# An antibody Fv against a charged face of arsenate reductase

This site on Streptomyces arsenate reductase posed a problem of mixed chemistry. Aspartates, a glutamate and several arginines surrounded a few leucines and valines, along with stretches of accessible backbone. Covering such a surface strips water from charged and polar groups, a cost that a binder must repay with interactions of its own.

The target sequence: MTQVEDGFSRTVDPMEIWINPACSKCRSAISLLDAEGAEYTVRRYLEDVPSEDEIREVLDRLGLEPWDITRTQEAAAKELGLKEWARDDSSRDRWITALTEHPKLIQRPIITADDGSAVVGRTEDAVRDALARK

The starting antibody Fv: VH: QVQLVQSGAEVKKPGASVKVSCKASGYTFTDSIMHWVRQAPGQGLEWMGRIIIEIDSPKYAPRLQDRVTMTRDTSTSTVYMELSSLRSEDTAVYYCARNPGYIGSGVPPFDYWGQGTTVTVSS VL: DVVMTQSPLSLPVTLGQPASISCKSSQSLLLAGRVNLLNWFQQRPGQSPRRLIYKASDRASGVPDRFSGSGSGTDFTLKISRVEAEDVGVYYCMQSLKSPWTFGQGTRLEIK

Predicted complex (target, then binder):
Amino acid sequence: MTQVEDGFSRTVDPMEIWINPACSKCRSAISLLDAEGAEYTVRRYLEDVPSEDEIREVLDRLGLEPWDITRTQEAAAKELGLKEWARDDSSRDRWITALTEHPKLIQRPIITADDGSAVVGRTEDAVRDALARK
Amino acid sequence: QVQLVQSGAEVKKPGASVKVSCKASGYTFTDSIMHWVRQAPGQGLEWMGRIIIEIDSPKYAPRLQDRVTMTRDTSTSTVYMELSSLRSEDTAVYYCARNPGYIGSGVPPFDYWGQGTTVTVSS
Amino acid sequence: DVVMTQSPLSLPVTLGQPASISCKSSQSLLLAGRVNLLNWFQQRPGQSPRRLIYKASDRASGVPDRFSGSGSGTDFTLKISRVEAEDVGVYYCMQSLKSPWTFGQGTRLEIK
């Protein structure tokens, strides 16, 4: 729920978590958020695939490059030859396109915190830190 | 308790390479990001780059990108920084510094620092 | 690169008196318009740097409450309410919003 309106106080964006339910790290993150009584929305990014613009925004909130959130052990990574791709500004869009075309490549879970920052929530500390960001 | 223990002082000639190690203990090594920061004598601090340990993903300061390599060995919980084509202006104390436990820009940086490794480049 | 400019570069202070260090960035350090990714470090003589402040105003664990940080966007301040002898050293601000991460030049605090 994001609303930017003329002259009114802005509402805080709710926490959002990008998950794959089959991923143990995602299940651990959800369990922790539920135990803490957190309010959050869920994005099943394999079913509701992020656009390139959504990937760009998440990368900005993470402070990371697309290859920093790419799961290179995936079959798609090997098929594309991602090991040999350049990791520079000129190749950035190519990596982002690959993430949208092959969403299994996306590292997870990704948590967008209430303060607008983001983390990759693969540890209990990361999830607790995201929860504390207001 | 977290410790970052670096390799000993090095003396090198111009044109050589140096490889500094940083051995971590007291936490889950793969849950961290390791940074390298150097300090020339009497000068300030310069960020050199970092490596995301879990995914072996380095990123370097553009000024050093052609000469620096950062690697890690998860079996020994050790990060390495190698600087090639050394010049006298590379004389500095080199520090490893840790970001705790997860990936993201909101991470409070550098909660633990190594003791520093003096590298002297002289002819 | 984001340029970080500290002032003063040399800060002699009488024991027990306050100290104030300014840090200015060449561009805003606000992530998503909300959190300032500005950090302060202390380096005592002969020691590795030590984290004092993160997110512009959050005190790191073990840092005495006489240290405080403030500011937003491009203008930040580190204050020491009552300088003690152990506060001698060089203080650095650092931005962690944009790669490469960059430090200010440092402010040397000395007891006069």

All structures and binding outcomes described here were computed, not measured. HC and LC mark the binder's heavy and light chains, and numbering runs sequentially along each chain instead of following an antibody scheme. A script chose the substitutions, making each candidate from the best design so far, called the reference.

In the starting model, HC Arg50 and Lys59 of CDR-H2 formed salt bridges with target Asp68 and Glu65, respectively. CDR-H3 lay against target Leu62, Leu64 and Val120, while CDR-L1 rested on target Asp115 through Ser117.

## Around target Arg133

The first candidate carried HC V107P in CDR-H3. According to the prediction, it bound the target better than the starting design. The valine had only grazed target Arg133, whereas the proline packed against it. Nearby, HC Gly104 gained a backbone hydrogen bond with target Leu62, and HC Ile103 traded its contacts with target Leu64 and Val120 for packing on Val119. Proline restricts the backbone, so the benefit may have come partly from reshaping the loop. This candidate became the reference.

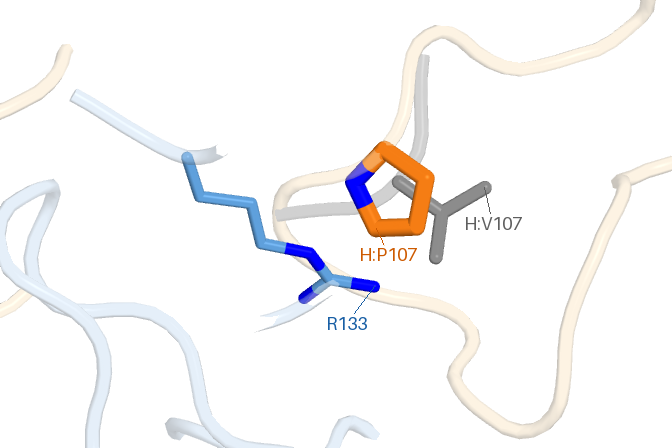
HC V107P beside target Arg133, with the old binder laid onto the new pose, the old side chain in gray, the new one in orange and the target residue in blue. These views use one predicted model apiece and draw its polar contacts as dashes; the description keeps to bonds found in a majority of the models.

With LC K55W in CDR-L2, the predicted interface was far worse than that of the reference. The lysine had formed a salt bridge with target Asp115; the tryptophan lay against target Arg133 instead, and the pose shifted. Aromatic packing was apparently a poor exchange for the charge pair, and LC Lys55 stayed.

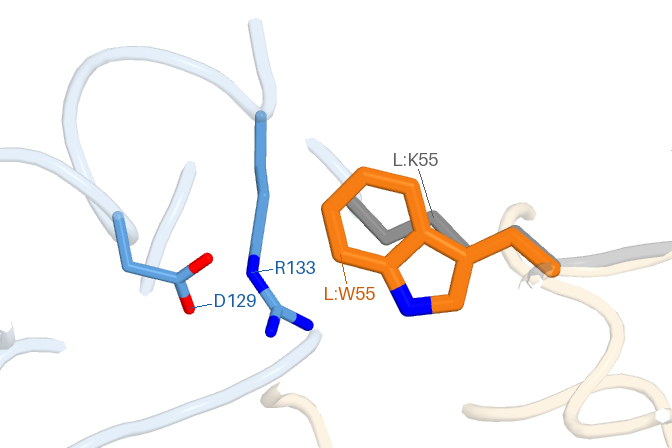
LC K55W with target Asp129 and Arg133, the old binder laid onto the new pose.

## CDR-H3 and its neighbouring loops

The next candidate carried HC S105W, and its modelled engagement with the target faded. The serine had lightly brushed target Asp60 through Gly63. The tryptophan packed on target Leu62 and Gly63 and hydrogen-bonded to their backbone, but HC Gly104 lost its bond to target Leu62, and LC Arg34 lost one to target Asp114. Making room for the large ring may have cost more than its contacts returned, and the reference was kept.

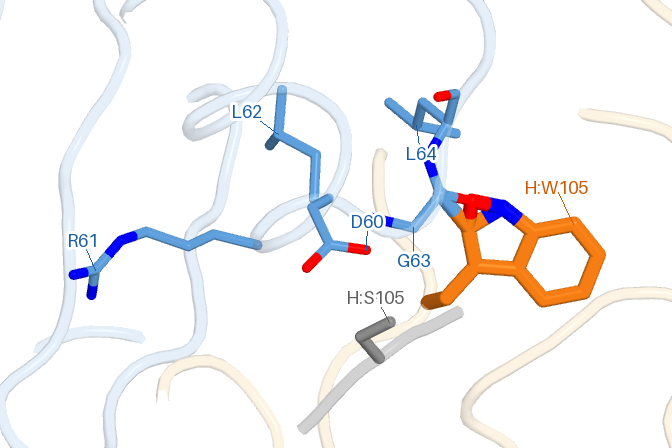
HC S105W beside the target segment from Asp60 to Leu64.

HC R50L + HC I103Q + LC V35K was predicted to leave the binder holding the target far less tightly. In the reference, HC Arg50 paired with target Asp68, HC Ile103 packed on target Val119 and Arg133, and LC Val35 just reached target Asp115. The candidate could not be placed reliably, so its contacts were unknown. Removing a salt bridge and making a packing residue polar were both plausible costs, but neither was isolated. The set was dropped.

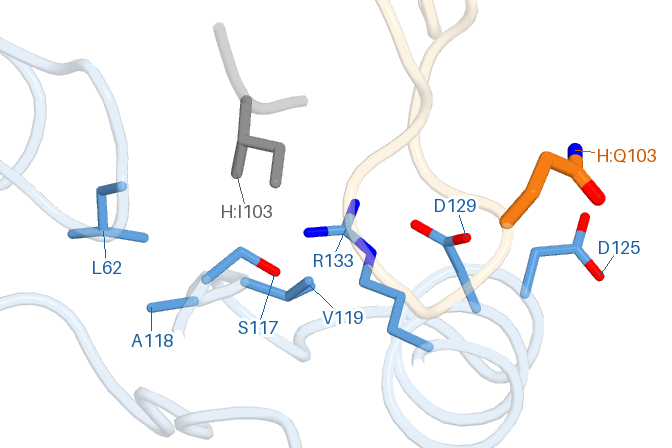
HC I103Q near target Val119 and Arg133, the candidate laid onto the earlier design's pose.

The HC S105R + LC A32L + LC R34Q candidate was computed to be a weaker binder than the reference. HC Arg105 replaced the serine's glancing contacts with packing and a salt bridge to target Asp60. LC Leu32 packed on target Arg61, which the alanine had scarcely reached. LC Gln34 turned a like-charge encounter with that arginine into a hydrogen bond, but gave up contacts with target Asp114 and Asp115. Most of this looked favorable, so the contacts did not readily explain the result. The reference stood.

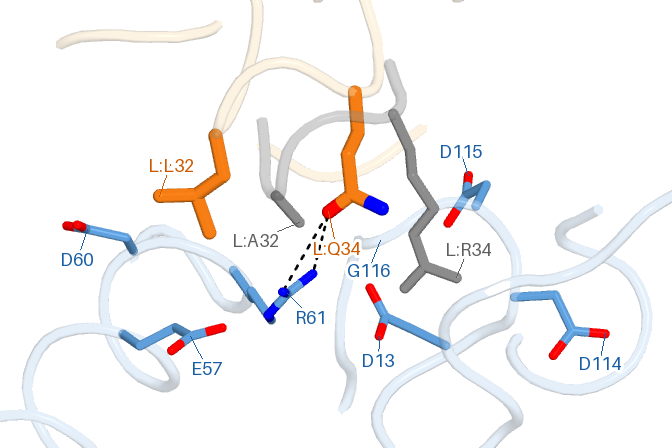
LC R34Q + LC A32L among target residues including Arg61, Asp114, Asp115 and Gly116.

HC I103L came next, and it improved predicted affinity. The isoleucine had rested on target Val119 and Arg133. The leucine packed on target Val120 and restored the backbone-to-backbone hydrogen bond seen there at the start. HC Tyr102 also regained packing on target Asp125 and Asp129, although HC Gly104 lost its bond to target Leu62. Leucine branches one carbon farther from the backbone than isoleucine, which may have let the main chain approach the target strand more easily. This candidate, carrying HC V107P + HC I103L, became the reference.

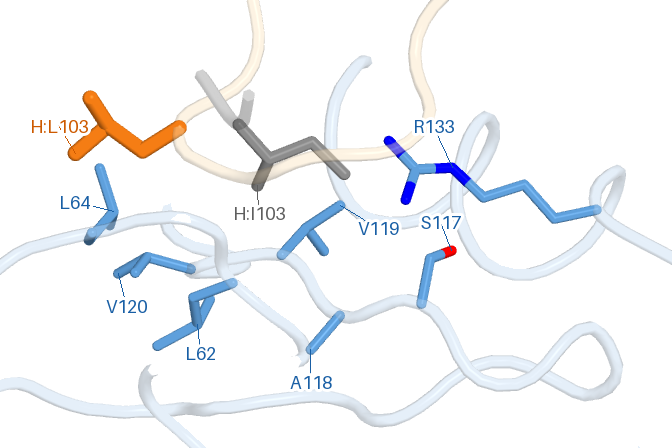
HC I103L with target Leu62, Leu64, Val119, Val120 and Arg133.

## Across the site and its acidic residues

According to the prediction, HC D31H + HC S105W + LC V35H bound far worse than the reference. HC Asp31 had only skimmed target Thr123, while LC Val35 had packed on target Asp115. HC Ser105 by now made hydrogen bonds with target Arg61, Leu62 and Arg133. No dependable pose emerged to show what replaced these contacts. The tryptophan was a suspect, having been unfavorable alone, but the histidines could also have contributed. None was retained.

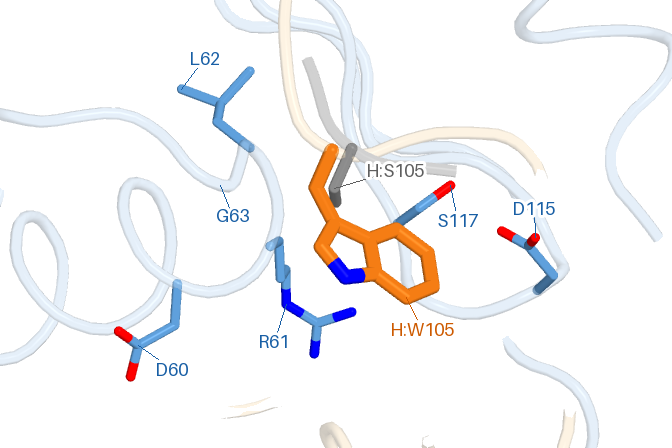
HC S105W with target Asp60 through Gly63, Asp115 and Ser117.

For HC D31L + HC R50N + HC K59N, the computed interface was far poorer than the reference's. Besides altering the marginal contact with target Thr123, these substitutions removed the positive charges that had paired with target Asp68 and Glu65. Asparagine is short and neutral, so it cannot form those salt bridges. Their loss was a reasonable explanation, though there was no trustworthy pose to check it against. The reference was unchanged.

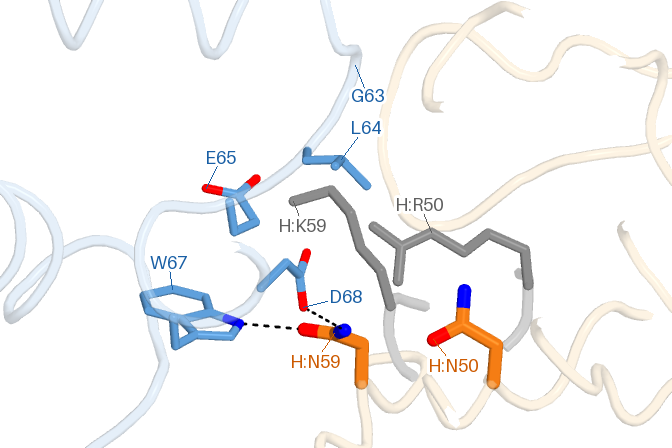
HC K59N + HC R50N near target Glu65, Trp67 and Asp68.

With HC G101Y + HC G106R + LC V35L, predicted engagement with the target intensified. HC Gly106 had made only faint contacts, whereas the arginine formed a salt bridge with target Asp60, hydrogen-bonded to its backbone and packed on target Gly63 and Ser117. HC Tyr101 grazed target Asp129, where the glycine had held no steady contact, and LC Leu35 touched target Asp115 more lightly than the valine had.

Elsewhere, HC Lys59 gained a salt bridge with target Asp89 and LC Leu31 gained packing on target Asp60, while HC Tyr102 lost its packing on target Asp125, Ala126 and Asp129. The arginine offered the most visible new chemistry, but the gain belonged to the set as a whole. All three substitutions entered the reference.

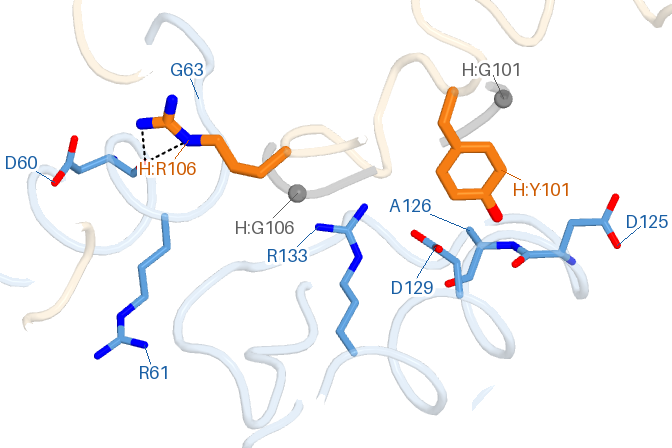
HC G106R + HC G101Y with target residues including Asp60, Gly63 and Asp129.

HC S57W + HC Y101M + HC S105D probably left the binder attached far less tightly, as modelled. HC Trp57 exchanged the serine's hydrogen bond to target Asp68 for packing on target Trp67, Asp68 and Arg87. HC Met101 lost the tyrosine's light contact and found no lasting replacement. HC Asp105 still bonded to the backbone of target Leu62, but packed on Gly63 instead of the target's Leu62 and Leu64. Depriving one carboxylate of a partner and placing another near leucines could both have been costly. The candidate was set aside.

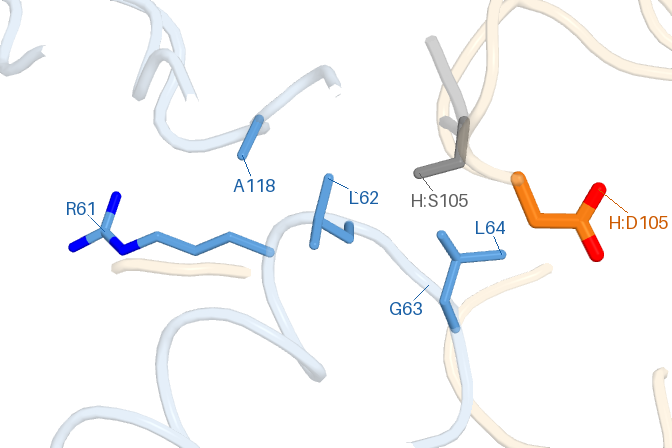
HC S105D beside target Arg61 through Leu64 and Ala118.

## The CDR-L1 edge

The LC L35H candidate was expected to be a weaker binder than the reference. The leucine had sat at the fringe of target Asp115 and Ser117, and the histidine packed on Asp115. HC Ser105 gained a backbone bond with target Ala118 and LC Arg34 gained packing on target Gly116, but LC Leu31 lost its packing on target Arg61. These mixed changes gave no clear cause, and LC Leu35 remained.

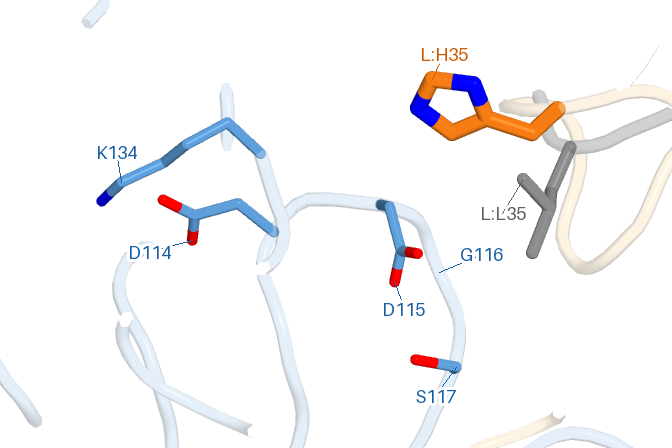
LC L35H beside target Asp114 through Ser117.

HC S57D + HC S105K + LC L31W greatly weakened predicted affinity. In the reference, HC Ser57 hydrogen-bonded to target Asp68, HC Ser105 fitted against target Leu62 and Leu64, and LC Leu31 packed among target Asp60, Arg61, Gly116 and Ser117. The candidate had no reliable placement. Repulsion from target Asp68 and crowding by the two larger side chains were therefore only possibilities. The reference was kept.

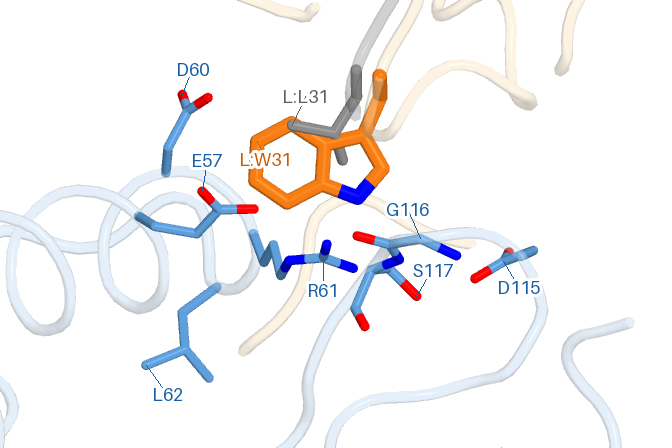
LC L31W near target Asp60, Arg61, Gly116 and Ser117, the candidate laid onto the earlier design's pose.

## CDR-H3 along target Asp60 to Leu64

According to the prediction, HC S105R alone bound far worse than the reference. The arginine made a backbone hydrogen bond with target Leu62 but lacked the serine's packing on target Leu62 and Leu64. A new salt bridge between LC Arg34 and target Asp13 evidently did not compensate. Together with the earlier replacements here, this suggested a position suited to a small, neutral side chain, and the serine stayed.

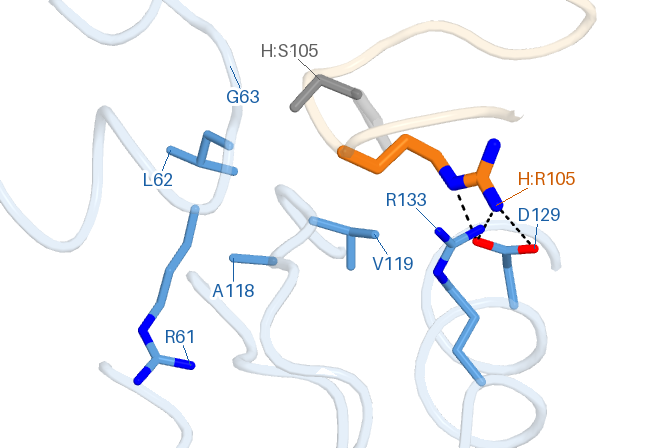
HC S105R with target residues including Arg61, Leu62 and Gly63.

For HC Y101W + HC R106S + HC P107S, the modelled interface was much worse than that of the reference. HC Ser106 hydrogen-bonded to target Arg133 but lost the arginine's contacts with target Asp60, Gly63 and Ser117, and HC Lys59 lost its bridge to target Asp89. HC Trp101 packed on target Asp125 instead of grazing Asp129, while HC Ser107 brushed target Arg133 much as the proline had. Lost charge pairs and a looser loop may both have mattered. The candidate was not adopted.

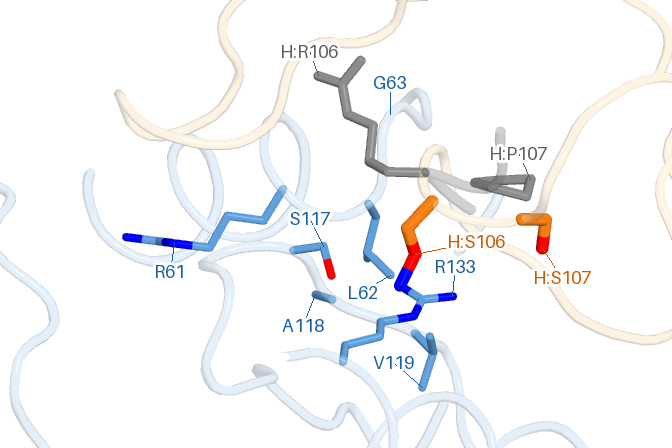
HC R106S + HC P107S with target Gly63, Ser117 and Arg133.

## What the target wants from a binder

The best design carried HC G101Y + HC I103L + HC G106R + HC V107P + LC V35L. It was predicted to bind far better than the start, and its interface was modelled with confidence.

Its sequence: VH: QVQLVQSGAEVKKPGASVKVSCKASGYTFTDSIMHWVRQAPGQGLEWMGRIIIEIDSPKYAPRLQDRVTMTRDTSTSTVYMELSSLRSEDTAVYYCARNPYYLGSRPPPFDYWGQGTTVTVSS VL: DVVMTQSPLSLPVTLGQPASISCKSSQSLLLAGRLNLLNWFQQRPGQSPRRLIYKASDRASGVPDRFSGSGSGTDFTLKISRVEAEDVGVYYCMQSLKSPWTFGQGTRLEIK

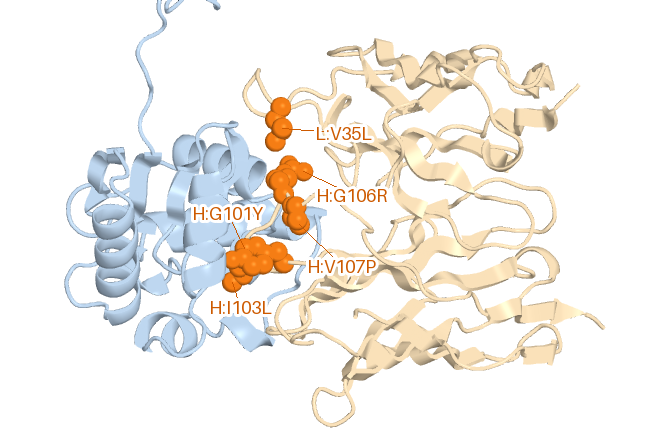
The whole final complex, with the target in pale blue, the binder in pale orange and the side chains that differ from the start as orange spheres.

The predictions favored long, positive side chains facing the target's acids: HC Arg50 at Asp68, HC Lys59 at Glu65 and Asp89, and HC Arg106 at Asp60, although each was varied only in combination. Within CDR-H3, single substitutions supported leucine at HC 103 against target Val120, a small, neutral serine at HC 105 beside target Leu62, and proline at HC 107. Around these, the best model kept the hydroxyl of HC Ser57 on target Asp68 and the aliphatic packing of LC Leu31, with lysine preferred to tryptophan at LC 55 and leucine to histidine at LC 35.

The predictions argued against bulk or charge at HC 105 and against combinations that removed the salt bridges. Every candidate that introduced a tryptophan fared worse, even where the ring found new packing, so an added contact always had to be weighed against what the rest of the interface gave up.